The starting design is a helical minibinder of 81 residues, directed against the tRNA threonylcarbamoyladenosine biosynthesis protein TsaE from a Chloroflexota bacterium.

Target sequence: MTQPALQIFSPNAHSTRQFGQQLGQLLQPHDVVCLVGGLGAGKTTFAAGVGQGWGSTSRLTSPTYTLVHEHHRSADSQTLYHVDAYRLETPDALESVGFGDIWEGNGPILIEWPERLGDMLPSEHLWIEIEAESELDENQRTLRFWSQGERAGQLLTEFEASRK

Starting design: MSEEEFRRFLEAIDRGDPASIYYFIWRYVLANHPDARFYLPEVRFSDIYELLLRLRRRGASEEEISRAVLELIREKRRRRQ

The two are predicted to dock like this:
């Protein structure tokens, strides 16, 4: 079946950020969230929301020249890892820089351009496709969700319930 | 791509796994098409997957799959403009 487990419409950037915030509130250590979409699709807006919902003391923006940015929160010692694989040429480069340590870190992982990770991508993850809907309103988006693994499925179920 | 890599790609298609399918397309199918690589995430997974399933069922070669995927990406890029 090609259908996502959840599809939602976001009418504007504020709503896109709010959906991110709702997901961020639910993130646990080792949760892996993948954001897919073209340039300008709204991944950064969504990621900023995730950081806010999780309680990050620093704003999540796209890492430009760095593969990974680390974010912290006041509530505990967890670290949210924001990965941008845009510049990754092959997954082998990840192994040479010790990428696996990030996966084993204390906190959730948010990944942009996840298709570039290959076998380095954890098998259990939430996969979120963000698509621009209208040329007349550049802020309208459709968000489509797939989950792989039991924890990712539980996270998605909790997210869907929390939207109400 | 090698015979082993192509076999893994076919297995990913059979599973319907977005992560593996997008990776094989990005890494191998589009290796020599950097513009198409950039626009790959703009193509809906459902569109790519339906195309791949049709090609898989009729036994399409790697070359046929590569050509069809590239054409799909080019079509989606044109509609964007």
């Amino acid at each position: 079946m090609t259908q996502p487990a959840l599809q939602i419409f976001s009418p504007n950037a504020h709503s896109t950020r709010q959906f991110g915030q709702q997901l961020g509130q639910l993130l646990q250590p080792h949760d892996v969230v993948c954001l897919v979409g073209g340039l300008g699709a709204g991944k950064t807006t969504f990621a900023a929301g995730v950081g806010q919902g999780w309680g990050s003391t620093s704003r999540l923006t796209s890492p430009t020249y760095t593969l990974v940015h680390e974010h912290h929160r006041s509530a505990d010692s967890q670290t949210l890892y924001h990965v941008d694989a845009y510049r990754l040429e092959t997954p082998d480069a990840l192994e040479s820089v010790g990428f696996g340590d990030i996966w084993e870190g204390n906190g959730p992982i948010l990944i942009e351009w996840p298709e570039r990770l290959g076998d380095m991508l954890p098998s259990e993850h939430l996969w979120i496709e963000i698509e621009a809907e209208s040329e007349l309103d550049e802020n309208q988006r459709t968000l489509r969700f797939w989950s792989q693994g039991e924890r990712a499925g539980q996270l998605l179920t909790e997210f869907e319930a929390s939207r109400k | 791509m090698s015979e082993e890599e192509f076999r893994r790609f076919l297995e990913a298609i059979d599973r319907g796994d977005p992560a593996s399918i997008y990776y094989f397309i990005w890494r191998y199918v589009l290796a020599n098409h950097p513009d198409a690589r950039f626009y790959l995430p703009e193509v809906r997974f459902s569109d790519i997957y339906e195309l791949l399933l049709r090609l898989r069922r009729r036994g399409a070669s790697e070359e046929e799959i590569s050509r069809a995927v590239l054409e799909l990406i080019r079509e989606k890029r044109r509609r964007r403009q």

The binder's helix 2 lays Pro18, Ala19, Tyr22, Tyr23 and Trp26 across a target surface that includes strand residues Trp127 and Trp146 and helical residues Glu115 and Arg116. Helix 3 sets Phe38, Pro41 and Glu42 against target loops, while helix 4 brings Phe45 to the target's strands and Tyr49 to its Thr2. Binder Arg8 and Arg44 form salt bridges with target Asp119 and Glu131, respectively.

All structures and effects on binding described here are inferred by computation, not seen in experiments. Each mutant is built on and compared with the template, meaning the best design so far.

## Mutant 1: A19G

A19G is predicted to diminish binding sharply. Ala19 in helix 2 rests on target Trp127, whereas glycine only grazes that residue and Leu121. Binder Phe38 also loses target Tyr86. The alanine methyl probably both fills space against the indole ring and steadies the helix.

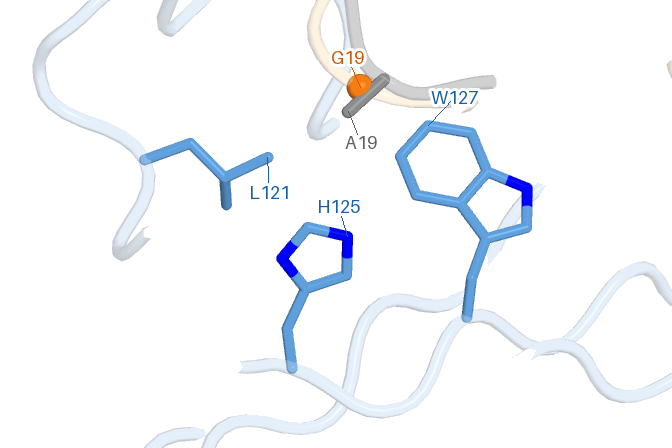
A19G beside target Leu121, His125 and Trp127, with the old side chain in gray, the new one in orange and target residues in blue. The close-ups each come from a single predicted structure, whose polar contacts are dashed; the discussion ignores those that don't recur across predictions.

## Mutant 2: D17N

The loop substitution D17N is predicted to be strongly deleterious. Asp17 only brushes target Gln148, yet with asparagine the binder cannot be placed reliably. So faint a contact does not explain the result. One possibility is that the carboxylate stabilizes the start of helix 2.

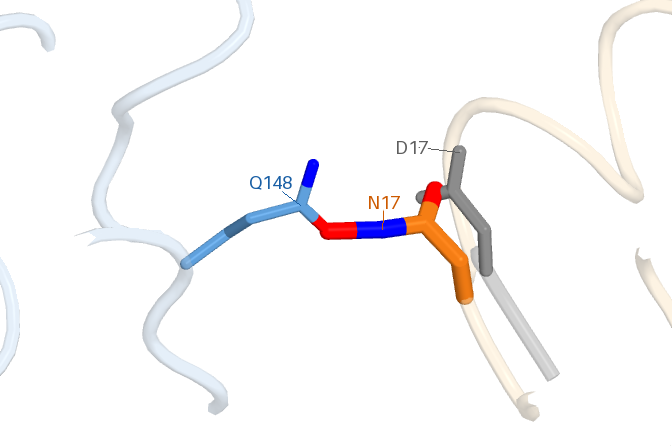
D17N and target Gln148.

## Mutant 3: Y22F/F45L

Together, Y22F/F45L are predicted to diminish binding. Phe22 keeps the tyrosine's contacts with target Glu115 and Trp127. Leu45 retains the packing on target Trp146 and the hydrogen bond to Glu129, and adds Met1. Binder Tyr49 also reaches Met1, and binder Lys76 pairs with target Glu131. These gains leave the decline unexplained, and neither substitution can be singled out.

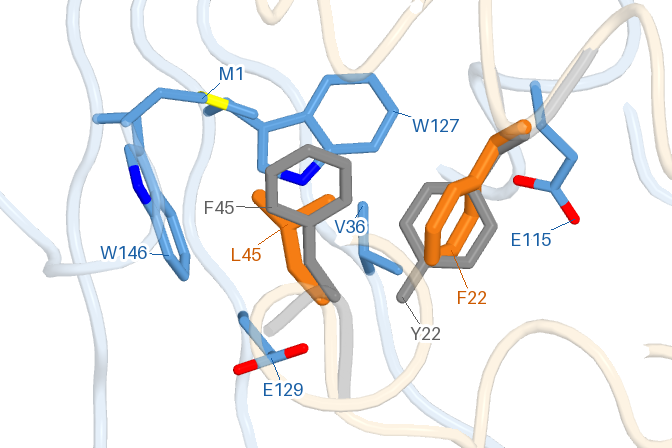
Y22F/F45L among target Met1, Glu115, Trp127, Glu129 and Trp146.

## Mutant 4: F45Y/E50M

F45Y/E50M is predicted to be neutral. Tyr45, like phenylalanine, lies on target Trp146 and hydrogen-bonds to Glu129, a backbone interaction that needs no particular side chain. Met50 meets target Thr2, where Glu50 has no lasting partner, and binder Gly16 gains a backbone hydrogen bond with target Met1. Extra contacts at the target's probably flexible N-terminus seem to be worth little.

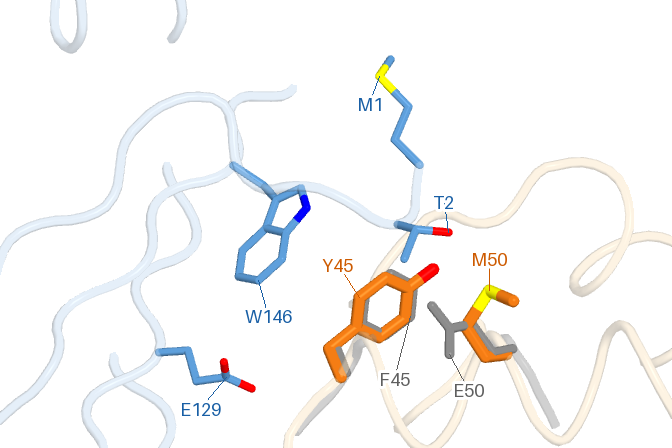
F45Y/E50M with target Met1, Thr2, Glu129 and Trp146.

## Mutant 5: W26Y

A large drop in binding is predicted for W26Y. Trp26 in helix 2 covers target Glu115 and Arg116, but tyrosine holds only Arg116, and binder Tyr23 loses Glu115 too. The broad indole apparently spans the aliphatic stems of these charged residues in a way that a single ring cannot.

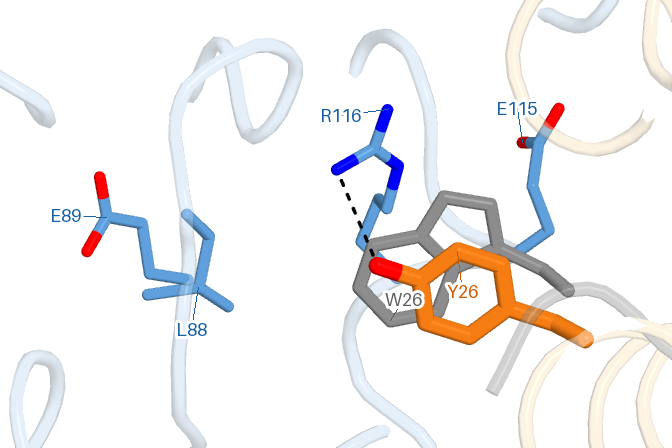
W26Y next to target Glu115 and Arg116.

## Mutant 6: Y23W

Y23W is predicted to leave binding about the same. This helix 2 position keeps target Pro91 and Gly118 and trades Glu115 for Arg116, while binder Arg44 comes to rest against target Arg144. The site seems to have room for a larger ring without rewarding it.

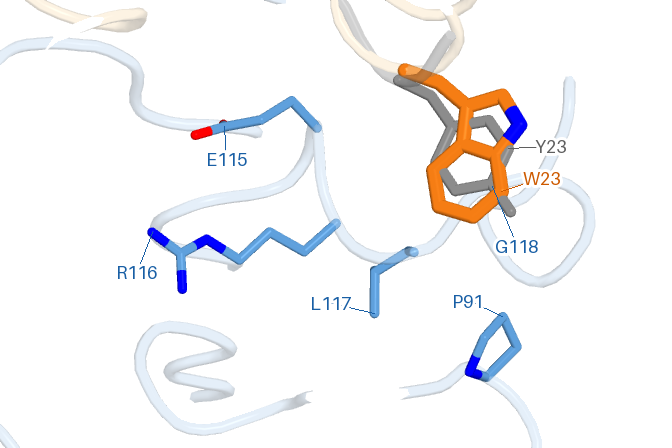
Y23W with target Pro91, Glu115, Arg116 and Gly118.

## Mutant 7: P41A/E50N

The pair P41A/E50N is predicted to be deleterious. Ala41 in helix 3 preserves the proline's contacts with target Gly37 and Trp113 and adds a backbone hydrogen bond to Gly38. Position 50 has no stable target partner before or after. Proline's rigid ring may suit these loops better, but the contacts show no loss and E50N could contribute.

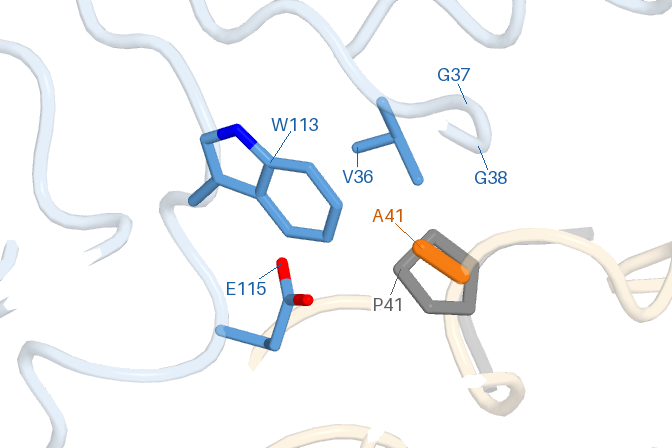
P41A against target Gly37, Gly38 and Trp113.

## Mutant 8: A19G/P41G

With A19G/P41G, binding is predicted to diminish greatly. The substitutions remove the side chains that meet target Trp127 and the Gly37/Trp113 patch, and no dependable binding pose emerges. Glycines may also loosen both helices. Since A19G is very costly alone, the share due to P41G is unknown.

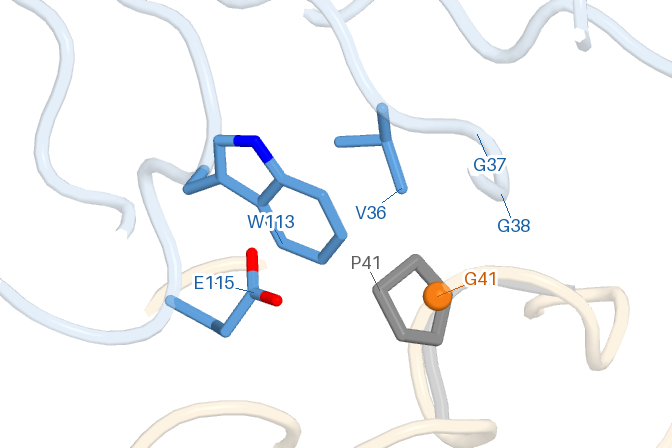
P41G near target Gly37, Gly38 and Trp113.

## Mutant 9: P18I

P18I is predicted to boost binding. Isoleucine sits on the same target residues as proline, Trp127 and Trp146, and binder Arg44 now leans on target Arg144. With its partners unchanged, the branched hydrophobic side chain plausibly helps by fitting the indoles more snugly. This mutant becomes the template, and P18I is carried forward.

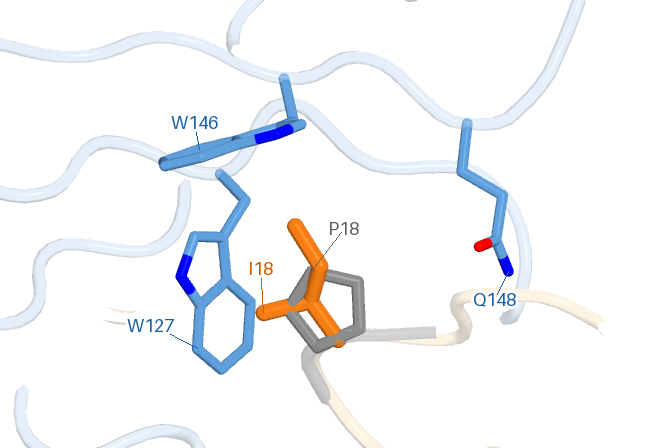
P18I beside target Trp127, Trp146 and Gln148.

## Mutant 10: Y22D/R27Q

Y22D/R27Q is predicted to be highly deleterious. In the template, Tyr22 lies against target Glu115 and Trp127, while Arg27 makes no persistent target contact. The mutant has no trustworthy pose. Replacing a ring with a short acid beside Glu115 is the likelier cause, through lost packing and charge repulsion, although it is not tested alone.

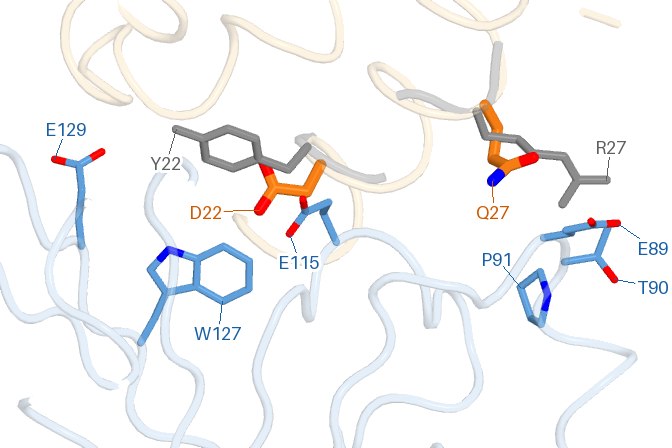
Y22D/R27Q laid onto the template's pose, with target Pro91, Glu115 and Trp127.

## Mutant 11: W26A/F45M

Combining W26A/F45M is predicted to diminish binding severely. Ala26 loses target Arg116 and scarcely reaches Glu115. Met45 keeps the backbone hydrogen bond to target Glu129 but leaves Trp146, and binder Arg37 ends up near the like-charged target Arg116. Losing aromatic packing at both sites probably matters, in unknown proportions.

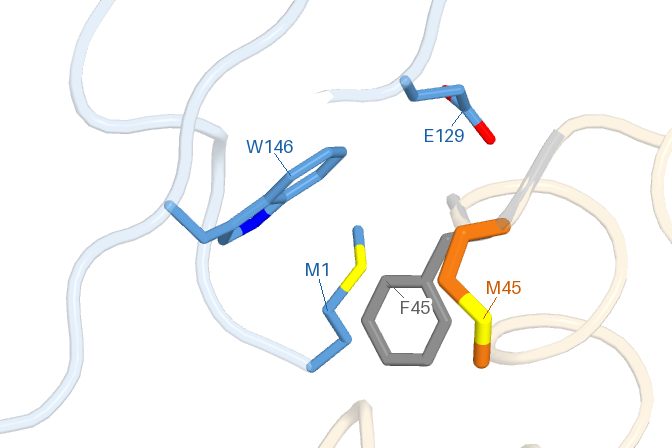
F45M with target Met1, Glu129 and Trp146.

## Mutant 12: W26E/R44H

For W26E/R44H, the predicted effect is strongly deleterious. The mutant's position on the target is uncertain. Glutamate would replace the indole with a negative charge near target Glu115. Histidine, in the loop before helix 4, is shorter and mostly uncharged, so it would probably forfeit Arg44's salt bridge to target Glu131. Either change could be responsible.

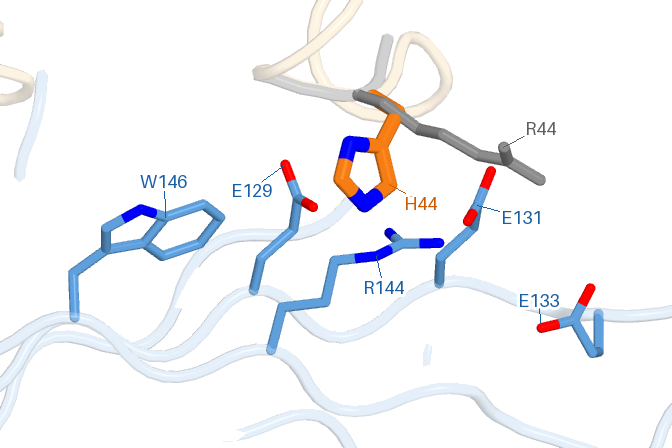
R44H laid onto the template's pose, with target Glu129, Glu131 and Arg144.

## Mutant 13: R8I/R27K

R8I/R27K is predicted to diminish binding. Isoleucine in helix 1 gives up Arg8's salt bridge to target Asp119, and Lys27, like arginine, finds no regular partner. The lost charge may matter, as may a hydrophobic residue at a polar site, but the effect cannot be separated from that of R27K.

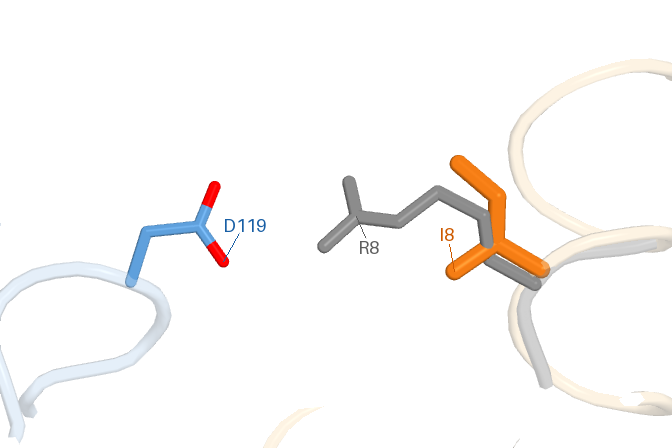
R8I and target Asp119.

## Mutant 14: W26R/F45Y

Binding is predicted to fall steeply with W26R/F45Y. No reliable pose is found. Arginine would put a flexible positive side chain where the indole covers target Glu115 and Arg116, possibly repelling the latter. Tyr45 keeps its hold on target Trp146 in the neutral mutant 4, so W26R is the more probable cause.

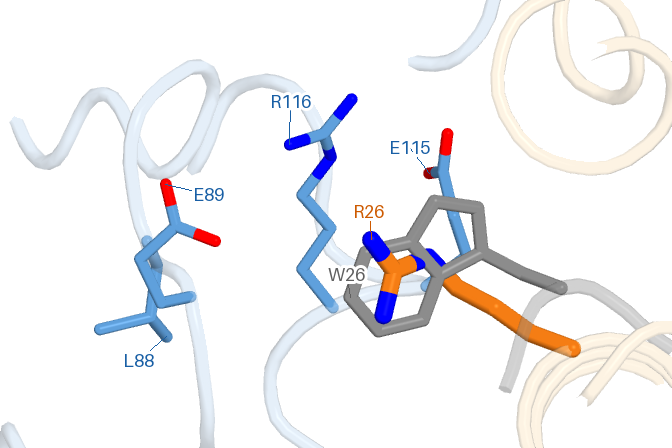
W26R near target Glu115 and Arg116.

## Mutant 15: R8K/R27H

The predicted effect of R8K/R27H is neutral. Lys8 does not sustain the salt bridge to target Asp119, but the formerly unengaged position 27 now packs on target Arg116 and hydrogen-bonds to its backbone. Binder Trp26 gains target Tyr86 and Trp113, binder Tyr23 exchanges Pro91 for Leu117, and binder Arg44 stops packing on Arg144. Gains may offset losses, or the salt bridge may count for little.

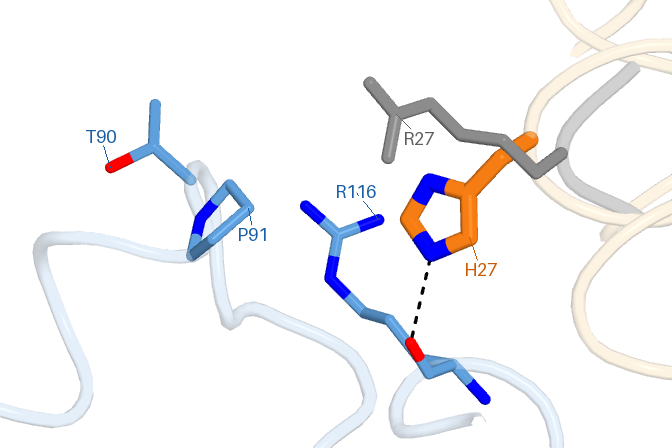
R27H with target Thr90, Pro91 and Arg116.

## Mutant 16: Y23G/E42D

Y23G/E42D is predicted to be beneficial. Gly23 leaves target Pro91 and only skims Glu115 and Gly118, while Asp42 in helix 3 lightly touches target Gly38 and Leu39, in place of the glutamate's packing on Gly38. Binder Arg8 loses its salt bridge, Phe38 loses target Leu39, and Arg44 no longer packs on target Arg144. Binder Trp26, however, extends to target Tyr86 and Trp113.

Smaller side chains may let the binder settle more favorably, though Trp26 gains the same partners in the neutral mutant 15, so those contacts are not a full explanation. Neither substitution is tested alone, and both are carried forward.

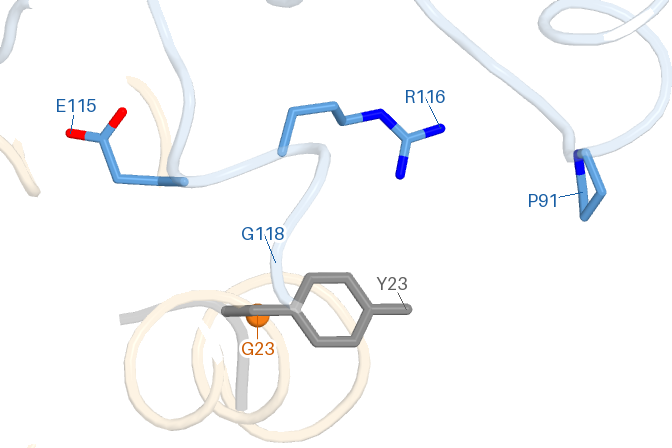
Y23G with target Pro91, Glu115, Arg116 and Gly118.

## The final design

The best design overall is P18I/Y23G/E42D. It is predicted to bind far better than the starting design, and its interface is modelled with confidence.

Final sequence: MSEEEFRRFLEAIDRGDIASIYGFIWRYVLANHPDARFYLPDVRFSDIYELLLRLRRRGASEEEISRAVLELIREKRRRRQ

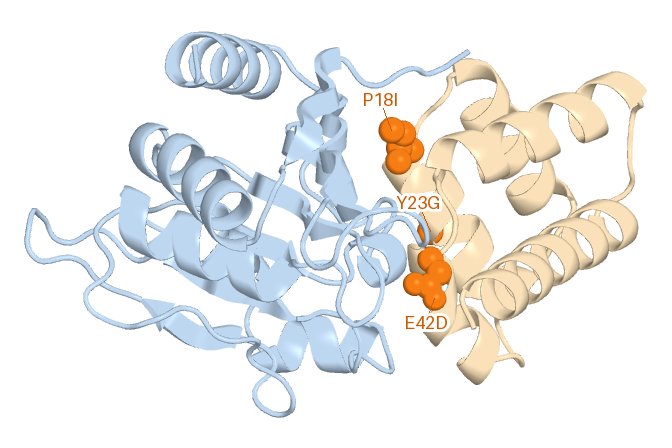
The final complex, with the target in pale blue, the binder in pale orange and side chains that differ from the start as orange spheres.

## What the target wants

The predictions favor hydrophobic and aromatic packing led by helix 2. Binder position 18 does better with isoleucine than proline against target Trp127 and Trp146, and position 19 favors alanine over glycine on Trp127. Position 26 favors tryptophan, which finally spans target Tyr86, Trp113, Glu115 and Arg116. Every mutant replacing it is predicted to bind far worse. Asp17 is also worth keeping, despite its slight contact.

With less direct evidence, the predictions favor retaining the binder's Tyr22 on target Glu115 and Trp127, Pro41 on Gly37 and Trp113, an aromatic residue at 45 on Trp146, and Arg44 paired with Glu131. Binder Phe38, Leu40 and Tyr49 complete the interface but are never varied. Position 23 needs no ring, at least alongside Asp42, and the Arg8 salt bridge is dispensable in that setting.

The changes to avoid are glycine at 19, asparagine at 17, smaller or charged residues at 26, and probably an acid at 22. Extra contacts with the target's N-terminus bring no predicted benefit in these mutants.